The binder covers a surface made mostly of loops on a MOSC domain-containing protein from Methylococcaceae. One loop offers arginines, a tyrosine and amide side chains, another offers histidines, and a stretch of strand completes the site. All structures here are computed, as is every judgment of whether a change helps binding, harms it or leaves it alone; nothing is measured.

Target sequence: MSILENNGRCQGRLVWIGLRPARRAPLLTAAEARVDPSSGLEGDHFAGRYNRQRQITLIQAEHLSVISALLEQPVEAAQLRRNLLIAGINLLALKGQLVSIGDVLLRISGHCHPCSRMEASLGPGGYDAMRGHGGVTAEVLRGGILRVGDRVTRAQQDLFAEVEGDSVGAEDRE

Starting binder, an 83-residue minibinder: GVLDEIQFYENIIEAQSAIIQKLQDEFDEDDEEIKEAFDIYNDLKSRMYATENLEIKRDLLFQIVLIQAVIIPLYTKAIKRNQ

Backbone model:
Amino acid sequence: MSILENNGRCQGRLVWIGLRPARRAPLLTAAEARVDPSSGLEGDHFAGRYNRQRQITLIQAEHLSVISALLEQPVEAAQLRRNLLIAGINLLALKGQLVSIGDVLLRISGHCHPCSRMEASLGPGGYDAMRGHGGVTAEVLRGGILRVGDRVTRAQQDLFAEVEGDSVGAEDRE
Amino acid sequence: GVLDEIQFYENIIEAQSAIIQKLQDEFDEDDEEIKEAFDIYNDLKSRMYATENLEIKRDLLFQIVLIQAVIIPLYTKAIKRNQ
Repeated sequence: MSILENNGRCQGRLVWIGLRPARRAPLLTAAEARVDPSSGLEGDHFAGRYNRQRQITLIQAEHLSVISALLEQPVEAAQLRRNLLIAGINLLALKGQLVSIGDVLLRISGHCHPCSRMEASLGPGGYDAMRGHGGVTAEVLRGGILRVGDRVTRAQQDLFAEVEGDSVGAEDRE
Repeated sequence: GVLDEIQFYENIIEAQSAIIQKLQDEFDEDDEEIKEAFDIYNDLKSRMYATENLEIKRDLLFQIVLIQAVIIPLYTKAIKRNQ
């Protein structure tokens, strides 16, 4: 009983926060960061700012270990230019679903693909080593302050909170 | 059926999103045409997540496929102008 419960932990932790102050600038490590639905992660510069589906990027600590093993060298989240390092939860399985980090609510929007500059950042083979292990993108649905140490959990699908009470079809009942 | 069509469009959207992410990594300057196209894209995504009607969702997903196909050449055009 208890061994299976320990193995079934579906809660993660926010381990590290990185902010990209400018294009191609080194990431800044932060203990906390403000998140807003209209603008995403405060103090962070990301390419494609018009695309709300890329407001925040997340990568699993477990996937850094995979990339490190493939490249036979240490790899850190800052080198991959991801915002949030998460441990203990499978983010790829949560595509399209809601994730809570403390009071912040995100929707995982898809894969975060390695950028064309990863070979320069990681050395030969870096781009290919990241394929499938590069993390996910997310949209901010509810803002707040992210803090290193926050619990990361799958949130219940809140279908009724996200759907307007009226629809076009309501008029067909005349 | 409708669920098969939804999955088909979602697969295309994922593939086009990968292309767009690569283009966004190469071009991150202001461009009015790109901004206008993303205004449409963002609205379609919002409406797609909001609907419970599968036929409306399918039709919105198809519109998302189309707007991504517009976005991609806008980026390649903008990149060429900067060369």

From the binder's first helix, E14 and D25 form salt bridges with target K95 and R54, while A18 and Q21 lie against target H113. The following loop and second helix gather around target Y50, and that helix continues past target Q53 to R107. Each design is built on the best design so far and compared with it, and changes always refer to binder residues.

Design 1, D30L+Y49T, is predicted to weaken binding greatly. Beforehand, binder D30 hydrogen-bonds to target Y50 and binder Y49 rests against target R107. Leucine cannot make that side-chain bond, and threonine is much shorter than tyrosine. The new complex cannot be modelled reliably, however, so neither loss can be singled out.

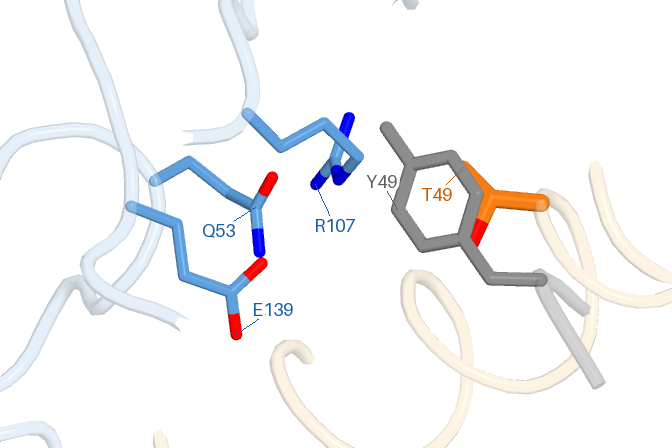
Y49T near target Q53, R107 and E139, with the old side chain in gray, the new one in orange and target residues in blue. Dashes in these pictures mark polar contacts in a single prediction; the text counts only contacts that most of the models share.

With K35M, design 2 leaves predicted binding essentially unchanged. Methionine lies against target Y50 as lysine does, suggesting that this contact relies on the hydrocarbon chain more than the charge. Target Y50 also trades its hydrogen bond with binder D30 for one with binder Y75. The starting design is retained.

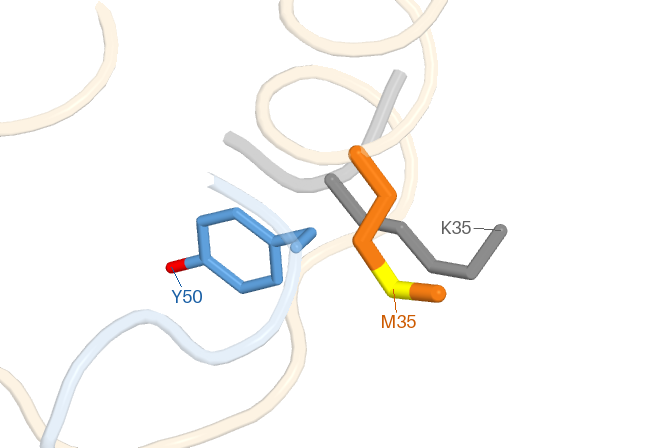
K35M beside target Y50.

Design 3 carries A18L+D28N, and the modelled interface deteriorates sharply. Originally, binder A18 sits against target H113, while binder D28 forms a salt bridge with target R23 and a hydrogen bond with H45. Leucine may crowd the histidine, and asparagine removes the charge facing the arginine, but without a trustworthy placement of the new binder both remain guesses.

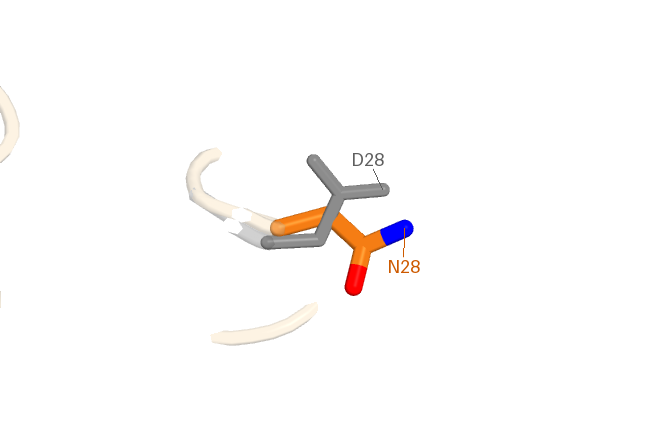
D28N, with the old binder laid onto the new pose and no target residue close enough to draw.

In design 4, K45Y+I56E is predicted to strengthen binding greatly. Binder Y45 lies against target Q53, as the lysine did, and position 56 in the third helix has no lasting target contact before or after. Elsewhere, the backbone of binder Q21 gains a hydrogen bond to target R54. A ring may give Q53 a broader surface to rest on, and both changes make the binder more negative, which may suit an arginine-rich site. Their contributions cannot be separated, and both are carried forward.

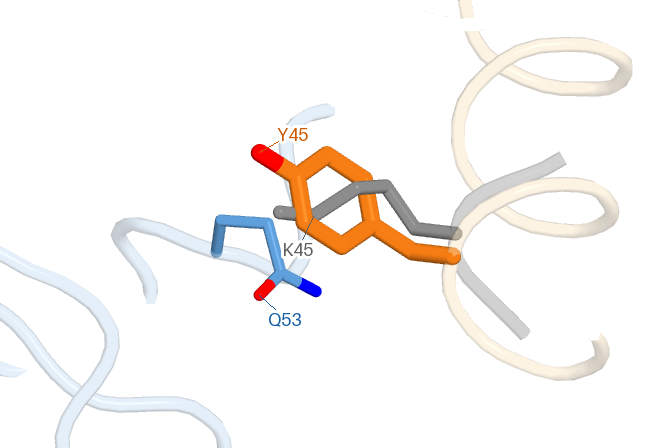
K45Y beside target Q53.

E26D+Y49T, design 5, gives much weaker predicted binding. Binder D26 keeps the backbone hydrogen bond to target R23 and adds a salt bridge to target R117, while binder T49 still touches target R107. These contacts do not explain the decline, although threonine presumably covers less of the arginine than tyrosine does.

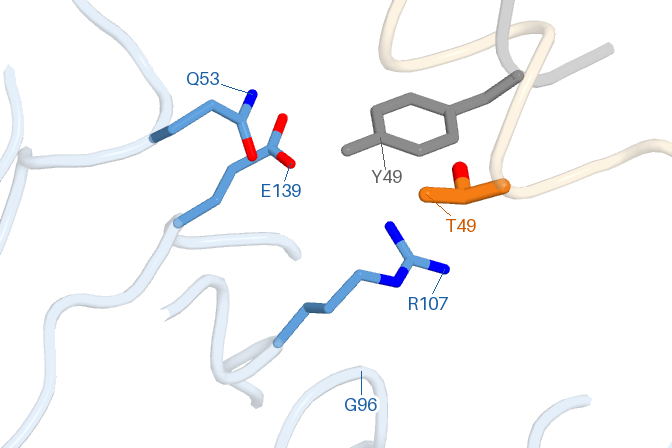
Y49T among target Q53, G96, R107 and E139.

Design 6, D30W+Y49H, is predicted to be strongly deleterious. In the best design so far, binder D30 forms a salt bridge with target R49 as well as a hydrogen bond with target Y50. Tryptophan gives up both and simply leans on Y50, which gains a hydrogen bond to the backbone of binder E29. Binder H49 stays against target R107. Losing the acid is a plausible cost, but the smaller ring at position 49 may also contribute.

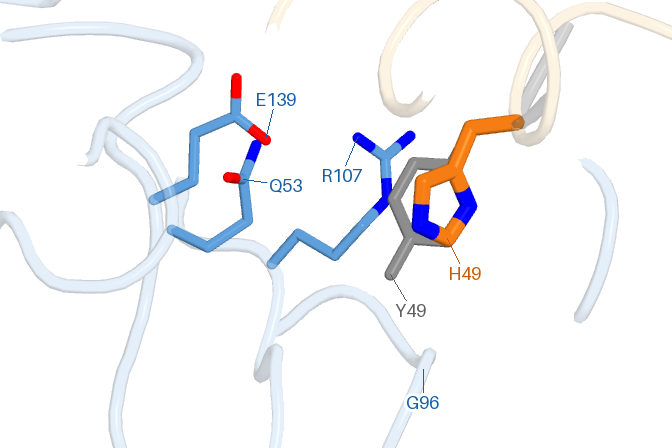
Y49H among target Q53, G96, R107 and E139.

Design 7 introduces Q24E, and predicted binding is improved. Binder Q24, in the first helix, hydrogen-bonds to target N51 and R54. Glutamate keeps the bond to N51, forms a salt bridge with R54 and settles against target F46 and N51. Since the two side chains have nearly the same shape, the gain probably comes from placing a negative charge beside the arginine. E24 joins Y45 and E56 in the best design so far.

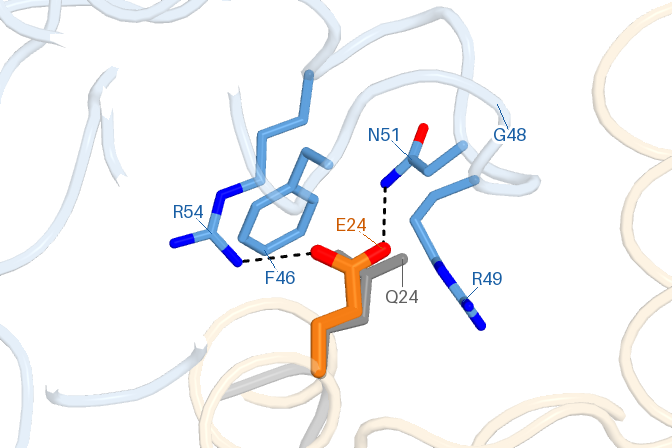
Q24E with target F46, G48, R49, N51 and R54.

With K22I+E24L in design 8, predicted binding is greatly reduced. Binder K22 hydrogen-bonds to target Y127, which isoleucine only grazes. Leucine at position 24 holds none of the glutamate's contacts with target F46, N51 and R54, and the contacts of binder Q21 and D25 rearrange. Each change removes a polar interaction, so either or both could be responsible.

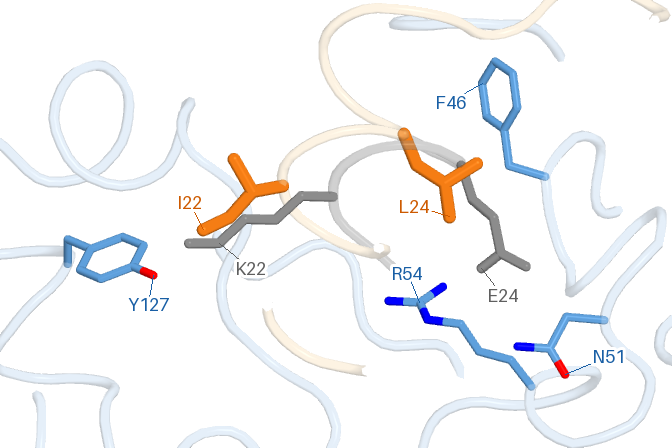
E24L and K22I with target F46, N51, R54 and Y127.

Design 9, A69K, is predicted to be roughly neutral. Neither alanine nor lysine at this third-helix position engages the target consistently, which probably explains the tolerance. Binder E24 loses its contact with target F46 at no evident cost. The change is not kept.

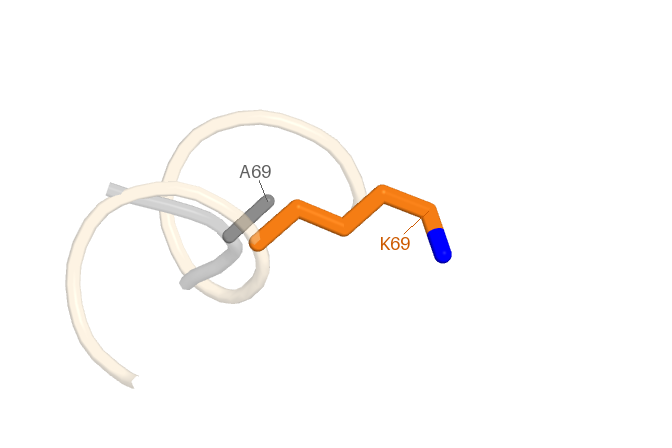
A69K, with no target residue near enough to be drawn.

Design 10 combines E24A+K35H, and predicted binding is weaker. Alanine only brushes target A47 and G48, giving up the hydrogen bond to N51 and the salt bridge to R54. Binder H35 maintains the contact with target Y50, while binder E14 and Q21 lose hydrogen bonds to target H113 and R54, respectively. The missing glutamate is the likelier cause, though the pair does not isolate it.

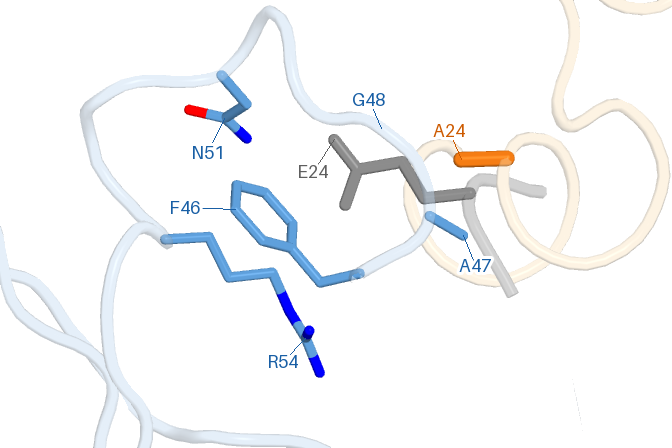
E24A with target F46, A47, G48, N51 and R54.

E14L, in design 11, is predicted to weaken binding. Binder E14 lies along target H111, hydrogen-bonds to H113 and forms a salt bridge with K95. Leucine touches both histidines but can make neither polar interaction, so nonpolar contact alone appears to be a poor substitute here.

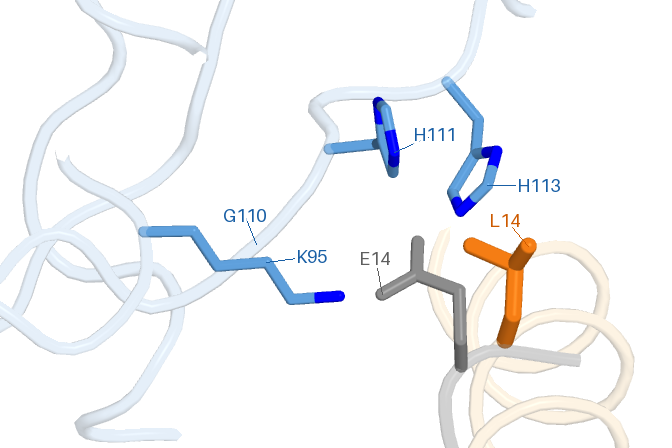
E14L with target K95, G110, H111 and H113.

For design 12, E24M+K35I, the modelled interface deteriorates markedly. Methionine rests against target A47 and G48 instead of bonding to N51 and R54, and binder I35 stays against target Y50. Target R54 also loses its salt bridge with binder D25 and its hydrogen bond with the backbone of binder Q21. This suggests that E24 helps organize the bonds around R54, although a cost from the branched isoleucine cannot be excluded.

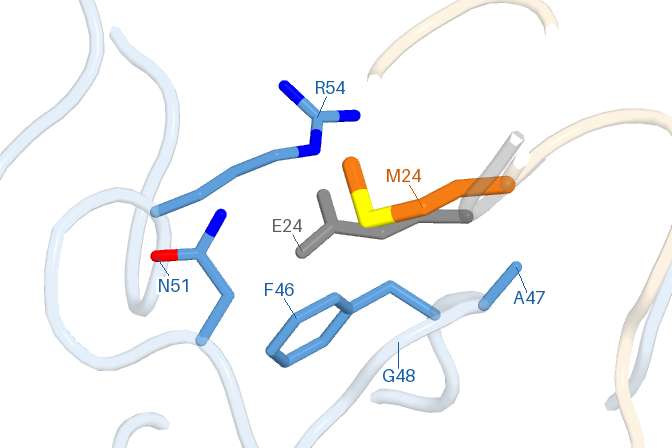
E24M with target F46, A47, G48, N51 and R54.

Design 13, Y49I, is predicted to be deleterious. Isoleucine still meets target R107, and binder Y45 gains a hydrogen bond to the backbone of target S109, so no lost contact accounts for the result. The nature of the contact may matter: a broad aromatic ring can lie against an arginine's flat, charged end in a way that isoleucine cannot.

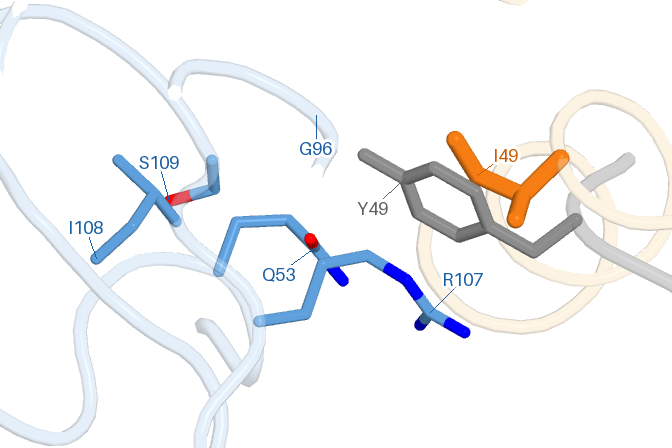
Y49I with target Q53, G96, R107, I108 and S109.

With E26Y+N42Y, design 14 has far weaker predicted binding. Binder E26 makes only glancing contact with target R23 beforehand, whereas binder N42, in the second helix, hydrogen-bonds to the backbone of target Y50 and R52. A bulky tyrosine may not fit so close to that loop, but the modelling yields no dependable arrangement from which to assign blame.

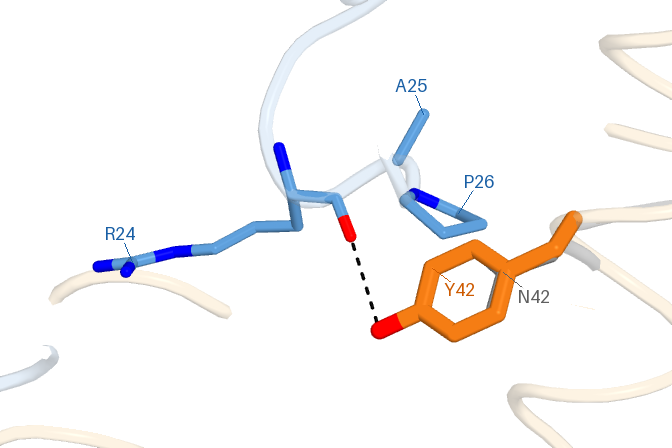
N42Y, with the old binder laid onto the new pose and target R24, A25 and P26 drawn.

Design 15 makes the change Y49Q, and predicted binding is reduced. Glutamine remains against target R107, while binder E24 slips away from target F46. That same loss accompanies the neutral A69K, so the missing tyrosine is the more likely cause. Neither a polar nor an aliphatic side chain seems to match its large ring.

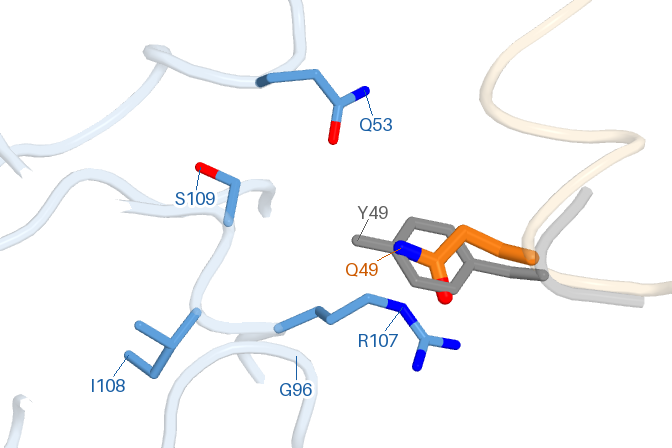
Y49Q with target Q53, G96, R107, I108 and S109.

In design 16, N42M is predicted to weaken binding. Methionine lies against target R52 and Q53 but lacks the asparagine's hydrogen bonds to the backbone of target Y50 and R52. New hydrogen bonds, from binder Y41 to target Q53 and from the backbone of binder D28 to target R49, apparently do not compensate. A short amide seems better suited to holding this loop.

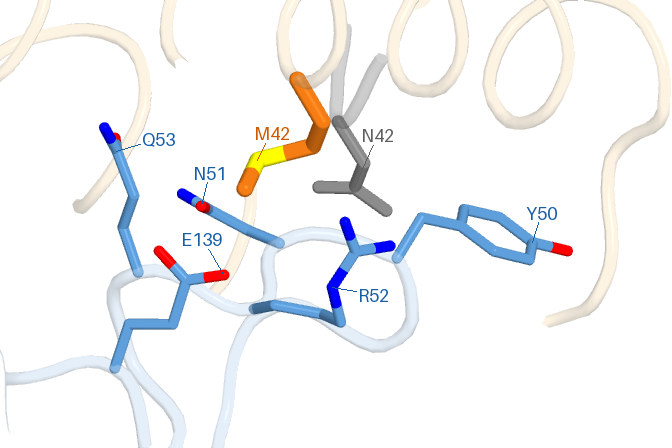
N42M with target Y50, N51, R52, Q53 and E139.

The best design overall is design 7, which carries Q24E+K45Y+I56E and has much stronger predicted binding than the start.

Final sequence: GVLDEIQFYENIIEAQSAIIQKLEDEFDEDDEEIKEAFDIYNDLYSRMYATENLEEKRDLLFQIVLIQAVIIPLYTKAIKRNQ

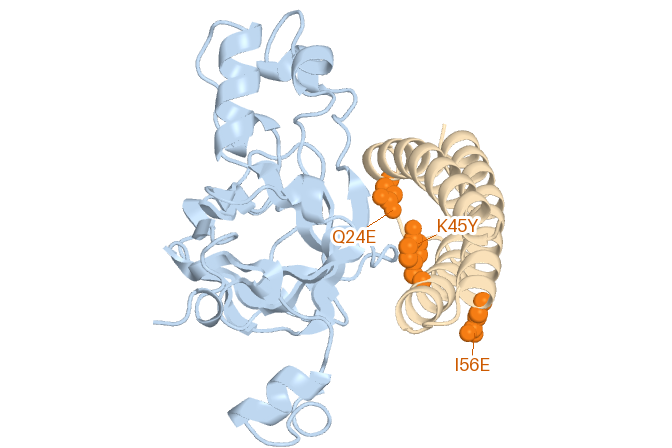
The whole final complex, with the target in pale blue, the binder in pale orange and the side chains changed by Q24E+K45Y+I56E as orange spheres.

The predictions favor a binder that meets this target's basic residues with acids. The clearest cases are binder E24, facing target R54 and N51, and binder E14, facing target K95 and H113, each supported by a single change. Binder D25 and D30 also form salt bridges, with target R54 and R49, and binder Q21 bonds to the backbone of target H111 and H113, though none is tested alone. Along the second helix, the predictions favor a short amide at position 42 for the target's loop backbone and tyrosine at position 49 against target R107. Tyrosine at position 45, against target Q53, is favored together with E56.

Binder I34, K35 and F38 supply hydrocarbon surface around target Y50. Methionine is tolerated at position 35, as is lysine at position 69, away from the interface. The main things to avoid are replacing the binder's Y49 with a smaller residue and trading its salt-bridging or hydrogen-bonding side chains for hydrophobic ones, since predicted binding falls even when the replacement still touches the target.